Q: The target is a TFIIS-type domain-containing protein from a Candidatus Aenigmatarchaeota archaeon: MTLEYITMREMENSKGEVKGRIRIMKTKEETSAMVDITCPECGYNEKRREEWREPFVTGLKMKQAFFLKCSKCAYSVKMLKLKKEAAKKAKAAKK

The starting design is a 67-residue minibinder: SSAERFIKEIEDVAAEEGVSLFDAYSGVFEAIMKELGVVELDLISFAFDGIFSKDDIRRIVRKVKNQ

The predicted pose of the binder on its target:
Amino acid sequence: MTLEYITMREMENSKGEVKGRIRIMKTKEETSAMVDITCPECGYNEKRREEWREPFVTGLKMKQAFFLKCSKCAYSVKMLKLKKEAAKKAKAAKK
Amino acid sequence: SSAERFIKEIEDVAAEEGVSLFDAYSGVFEAIMKELGVVELDLISFAFDGIFSKDDIRRIVRKVKNQ
């Protein structure tokens, strides 16, 4: 099995409180990703599979993003997929 | 590659401990985030040479197993 993509991010609710999180993992062999979401607004947590295509993975090659909705409330989020260059610069800045 | 070796070590430890790959990867990534002081981390940062040994990965995955 080969890992294609993994990301973990914390999410703020409308009050600015960090109460949500998103974990996404995709292997090269699979056509879907495992997504673990905790909604920052209502606290609902679930693991589900999202197909590695529209509407979950959206945008142009250079500006791809993930689109996710809470299954229980109206919360939704669109997260830019980090590029190798941006992550490398962030790592360098921390050192 | 070193990134592939690191990924394989996590997979091997997950199998040893009976922890799902998702939980093992998530635990190790959370530990990296804590070590680097960041609030987000993507795969492309896996080229962090020497951040965790295989024994460190075991300790992390065992902690996840007990959650």

Where do they meet?

A: The binder's second helix lies across target strands bearing I6, M8, R23 and M25. A short binder strand runs beside target Y5 to T7, and the following loop approaches the target helix around K91. All structures and binding effects here come from computation, with nothing measured.

Q: The first mutant swaps M to R at position 33. This binder helix residue grazes target M8. What happens?

A: It ranks lower, with no reliable pose. A charged side chain may be unwelcome beside that methionine.

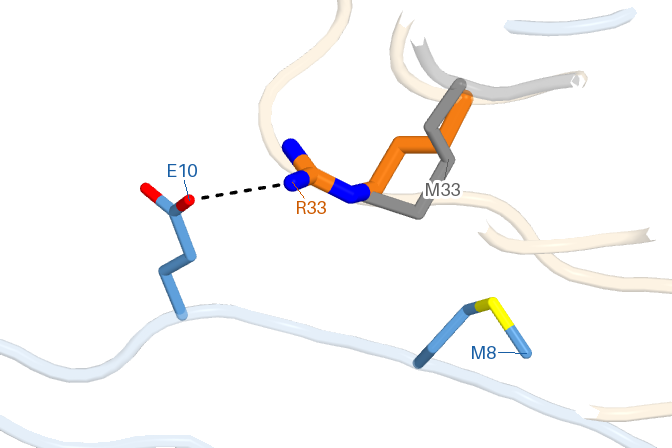
M to R at position 33 near target M8 and E10, with old side chains gray, new ones orange and target residues blue. Only one of the repeated predictions is pictured each time, with dashes for its possible hydrogen bonds; a bond that most other predictions lack is treated as absent in the text.

Q: What about F to A at position 22, D to Y at 23 and I to T at 44? F22 rests against target R23, M25, M34, D36 and K47, D23 pairs with target K47, and I44 touches target K83.

A: Predicted affinity falls, and the pose becomes uncertain. Losing the broad aromatic contact and the salt bridge could both matter.

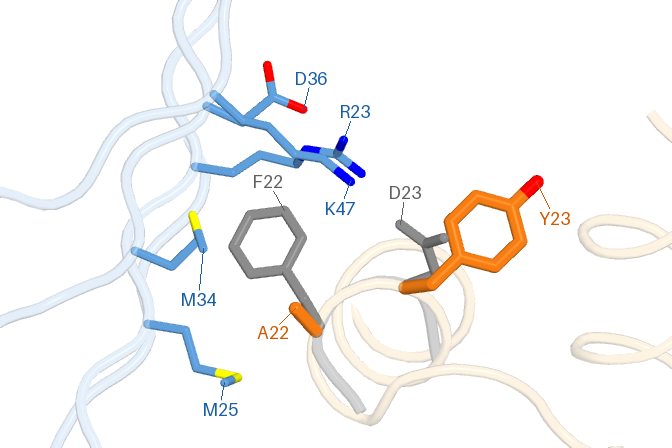
The swaps at 22 and 23, overlaid on the baseline pose, near target R23, M25 and K47.

Q: Take D to F at position 42, L to I at 43 and I to Y at 44. D42 hydrogen-bonds to target Y5 and the L82 backbone, L43 meets target L3, E4 and I6, and I44 touches target K83.

A: This is computed to be unfavorable, with no dependable placement. Phenylalanine cannot make aspartate's hydrogen bonds, which may contribute.

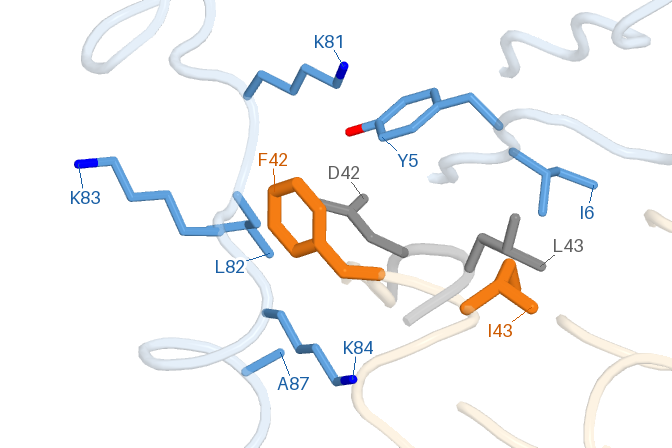
The swaps at 42 and 43, overlaid on the baseline pose, near target Y5, I6 and L82.

Q: And F to Y at position 48, a loop residue leaning on target K91?

A: The ranking hardly moves, so the baseline stays. Y48 finds no lasting partner, binder Y25 gains target M1, and binder E30 loses its salt bridge to target R21. The original ring's contact seems dispensable.

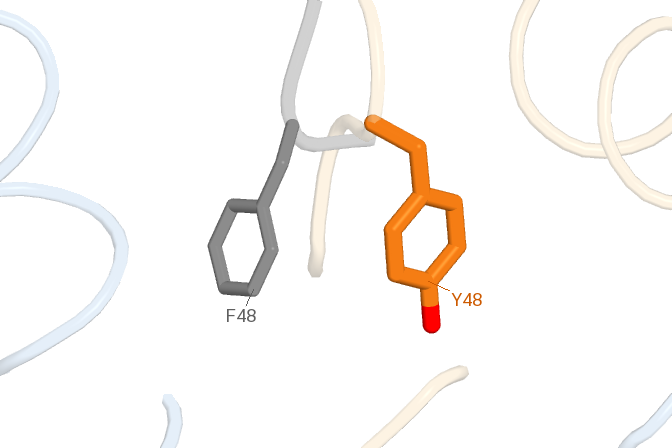
F to Y at position 48, with the old binder overlaid on the new pose and no target residue near enough to show.

Q: Suppose the only swap is D to W at position 42, the strand residue bonded to target Y5 and L82.

A: The mutant is inferior by the score and has no trustworthy pose. This isolates position 42, suggesting that the spot suits a small hydrogen-bond acceptor better than a bulky ring.

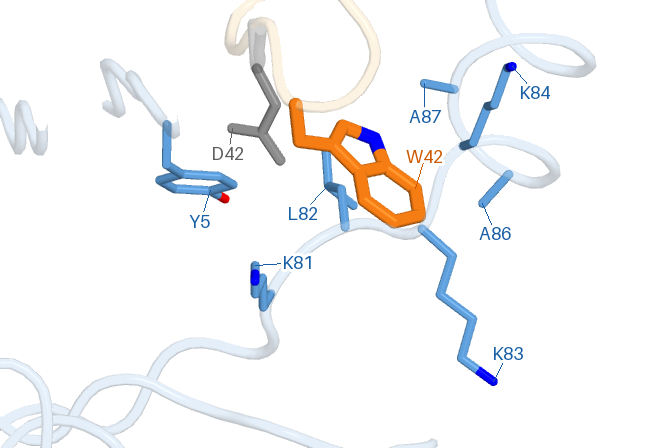
D to W at position 42, overlaid on the baseline pose, near target Y5 and L82.

Q: How about E to Q at position 11, L to Q at 43 and I to P at 44? E11 brushes target M1, L43 pairs backbones with target I6, and I44 touches target K83.

A: Predicted affinity is about level, and the baseline stands. The pose shifts: Q43 pairs backbones with target E4, P44 meets target L3, and Q11 still brushes M1. Gains elsewhere perhaps offset losses, including the salt bridge to target R21.

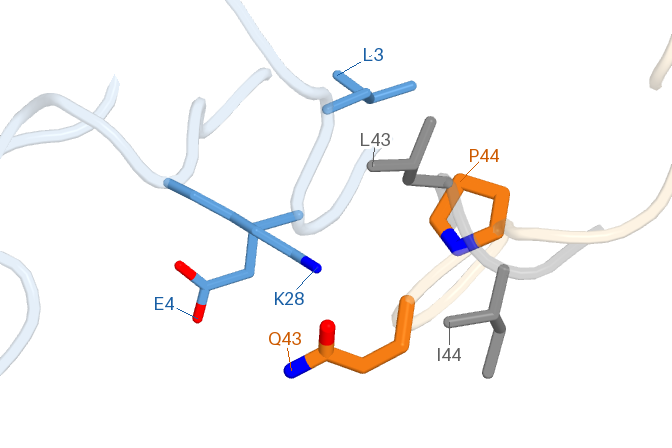
The swaps at 43 and 44 near target L3 and E4, with the old binder overlaid on the new pose.

Q: Consider F to P at position 29, E to A at 30 and I to L at 44. F29 covers target I6 and M8, E30 meets target M8 and R21, and I44 touches target K83.

A: The combination ranks lower, without a credible pose. Proline probably disrupts the helix, and alanine cannot keep the salt bridge to R21.

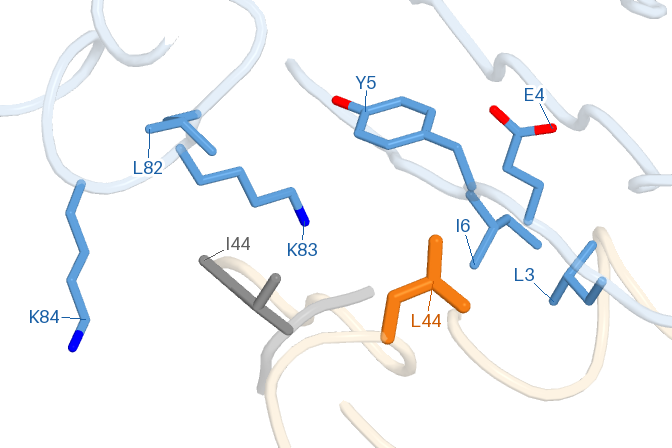
I to L at position 44 near target L3, E4 and K83.

Q: What of F to M at position 29, L to Y at 36 and I to L at 44? F29 covers target I6 and M8, L36 grazes target K94, and I44 touches target K83.

A: Predicted affinity rises sharply, making this the baseline. M29 spans target I6, T7 and M8, Y36 lies against target K91 and K94, and L44 meets target L3 and E4. Binder V39 adds a backbone bond to target E10. Flexible methionine may fit the strand better, and a ring suits lysine's hydrocarbon stem, though no single swap can be credited.

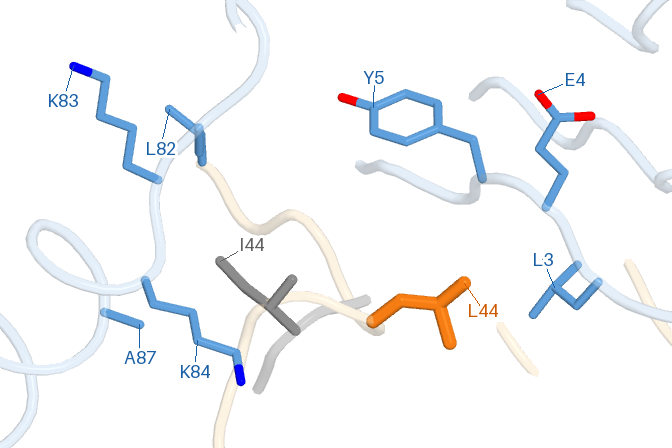
I to L at position 44 near target L3, E4 and Y5.

Q: Then V to I at position 38, a loop residue just within reach of target A90?

A: It is superior by the score and is carried forward. I38 settles against A90, and binder V39 now also leans on target E10. The extra carbon plausibly fills a small nonpolar gap.

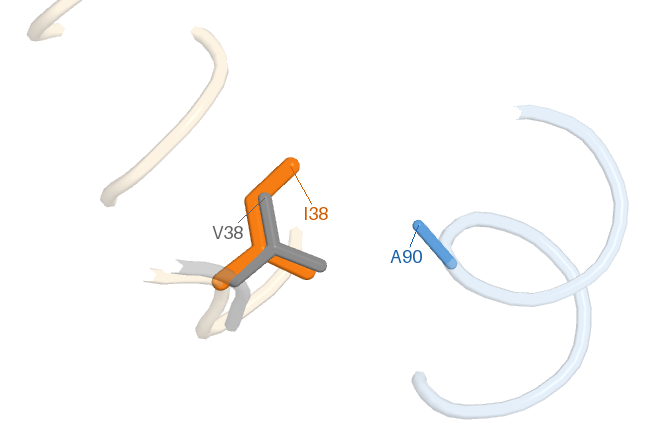
V to I at position 38 beside target A90.

Q: Take S to D at position 45, F to K at 48 and D to E at 49. S45 bonds to the target's L82 backbone and touches K84, F48 now lacks a steady partner, and D49 skims target K91.

A: These are computed to be favorable and join the baseline. D45 makes only glancing contacts, E49 has no stable ones, and K48 touches target K91 despite their like charges. Binder F46 gains a backbone hydrogen bond to K91, while binder E40 loses its salt bridge to target R9. The contacts don't readily explain the gain.

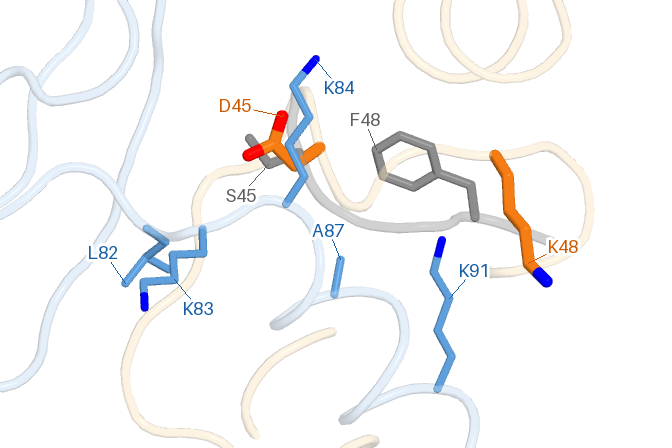
The swaps at 45 and 48 near target L82, K84 and K91.

Q: What follows from I to V at position 7, L to I at 21 and M to E at 33? I7 grazes target L3, L21 touches target M1, and M33 now rests on target M8 and E10.

A: Predicted affinity falls steeply, and no reliable pose emerges. Glutamate could repel target E10, but the other swaps may share the blame.

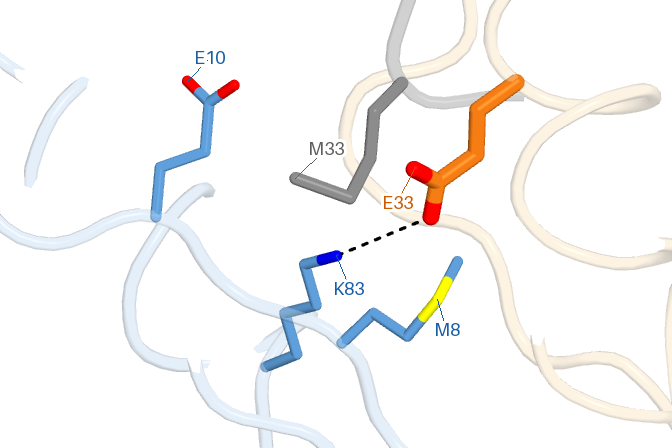
M to E at position 33 near target M8 and E10.

Q: And E to A at position 35, I to M at 38 and L to F at 44? E35 forms a salt bridge with target K94, I38 now only brushes target A90, and L44 meets target L3 and E4.

A: That ranks far lower. F44 adds target Y5, but A35 and M38 hold nothing steadily, and binder Y36 loses both target lysines. The grip on the target helix seems to loosen.

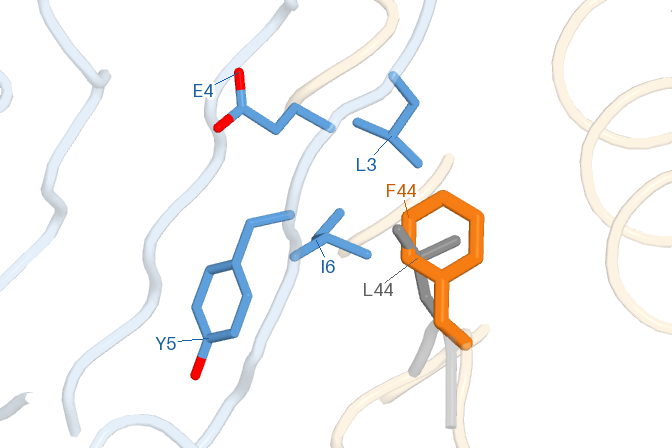
L to F at position 44 near target L3, E4 and Y5.

Q: Consider E to D at position 35, E to D at 40 and D to Y at 42. E35 pairs with target K94, E40 lies on target R9 and L82, and D42 now bonds to target Y5, T7, R9 and L82.

A: The mutant is markedly inferior by the score. D40 forms a salt bridge with R9, but D35 appears too short for K94, and Y42 merely rests on Y5. Losing that polar network is a likely cost.

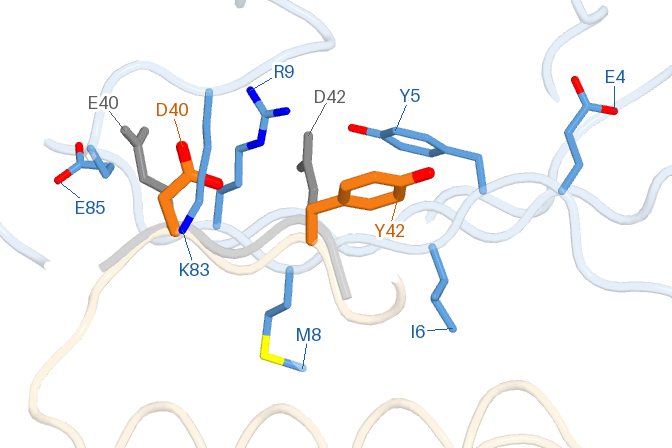
The swaps at 40 and 42 near target Y5, R9 and K83.

Q: How about F to K at position 22, S to N at 26 and E to I at 40? F22 covers the patch around target M25, S26 hydrogen-bonds to target R23, and E40 touches target R9 and L82.

A: This is computed to be highly unfavorable, leaving the placement unresolved. Lysine between target R23 and K47 may trade packing for repulsion.

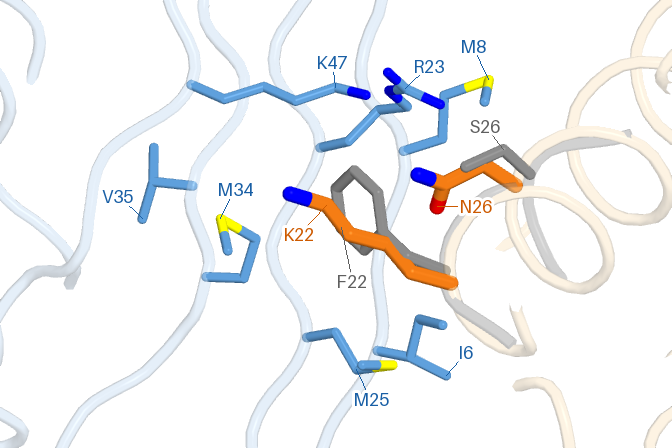
The swaps at 22 and 26, overlaid on the baseline pose, near target R23, M25 and K47.

Q: Take E to D at position 30, Y to I at 36 and E to V at 40. E30 meets target M8 and R21, Y36 target K91 and K94, and E40 target R9 and L82.

A: Predicted affinity falls a long way. D30 keeps its contacts and V40 touches target R9 and K83, but I36 has no lasting partner, and binder E35 lets go of K94. The missing ring may matter most.

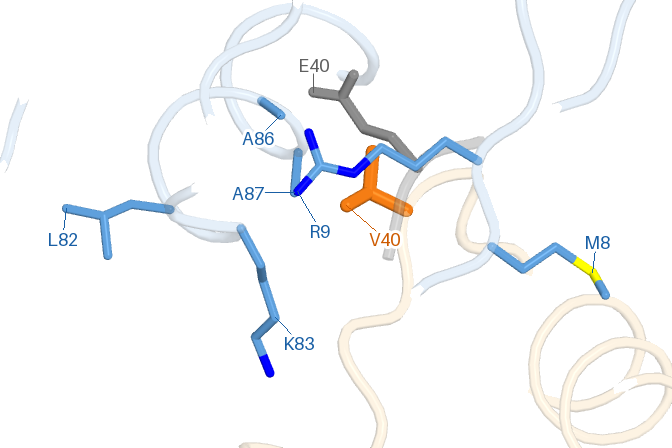
E to V at position 40 near target R9, L82 and K83.

Q: What about L to M at position 21, I to L at 38 and V to I at 39? L21 touches target M1, I38 brushes target A90, and V39 leans on target E10 and pairs with its backbone.

A: It ranks much lower. M21 and L38 keep their partners and I39 keeps the backbone bond, while binder E35 and K48 stop nestling against target K94 and K91. These modest changes don't clearly explain so large a drop.

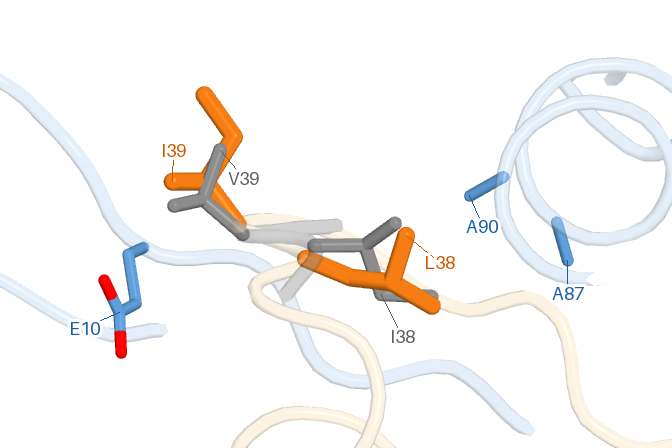
The swaps at 38 and 39 near target E10 and A90.

Q: Which design comes out best?

A: The one carrying M29, Y36, I38, L44, D45, K48 and E49 ranks far higher than the start, with a confidently predicted interface: SSAERFIKEIEDVAAEEGVSLFDAYSGVMEAIMKEYGIVELDLLDFAKEGIFSKDDIRRIVRKVKNQ

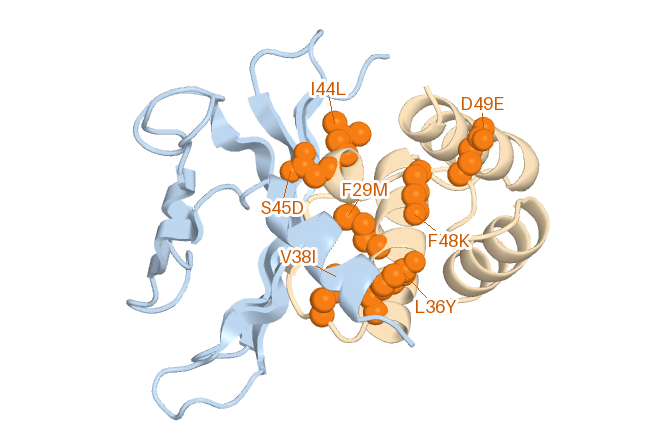
The final complex, with the target pale blue, the binder pale orange and side chains that differ from the start as orange spheres.

Q: So what does this target want from a binder?

A: The predictions favor nonpolar cover over its strands: binder F22 on target M25 and its neighbors, Y25 and M29 around target I6, M33 on target M8, and L44 by target L3. Binder positions 39, 41 and 43 pair backbones with the target strand. Acidic binder residues answer the target's basic ones, D23 to K47, E30 to R21 and E35 to K94, while D42 anchors a hydrogen-bond network. Against the target helix, the predictions prefer tyrosine at 36 and isoleucine at 38.

They disfavor aromatics at 42 and charge at 33. Removing the ring at 22 or 36, shortening 35 and putting proline at 29 also look costly, though these appear only alongside other swaps.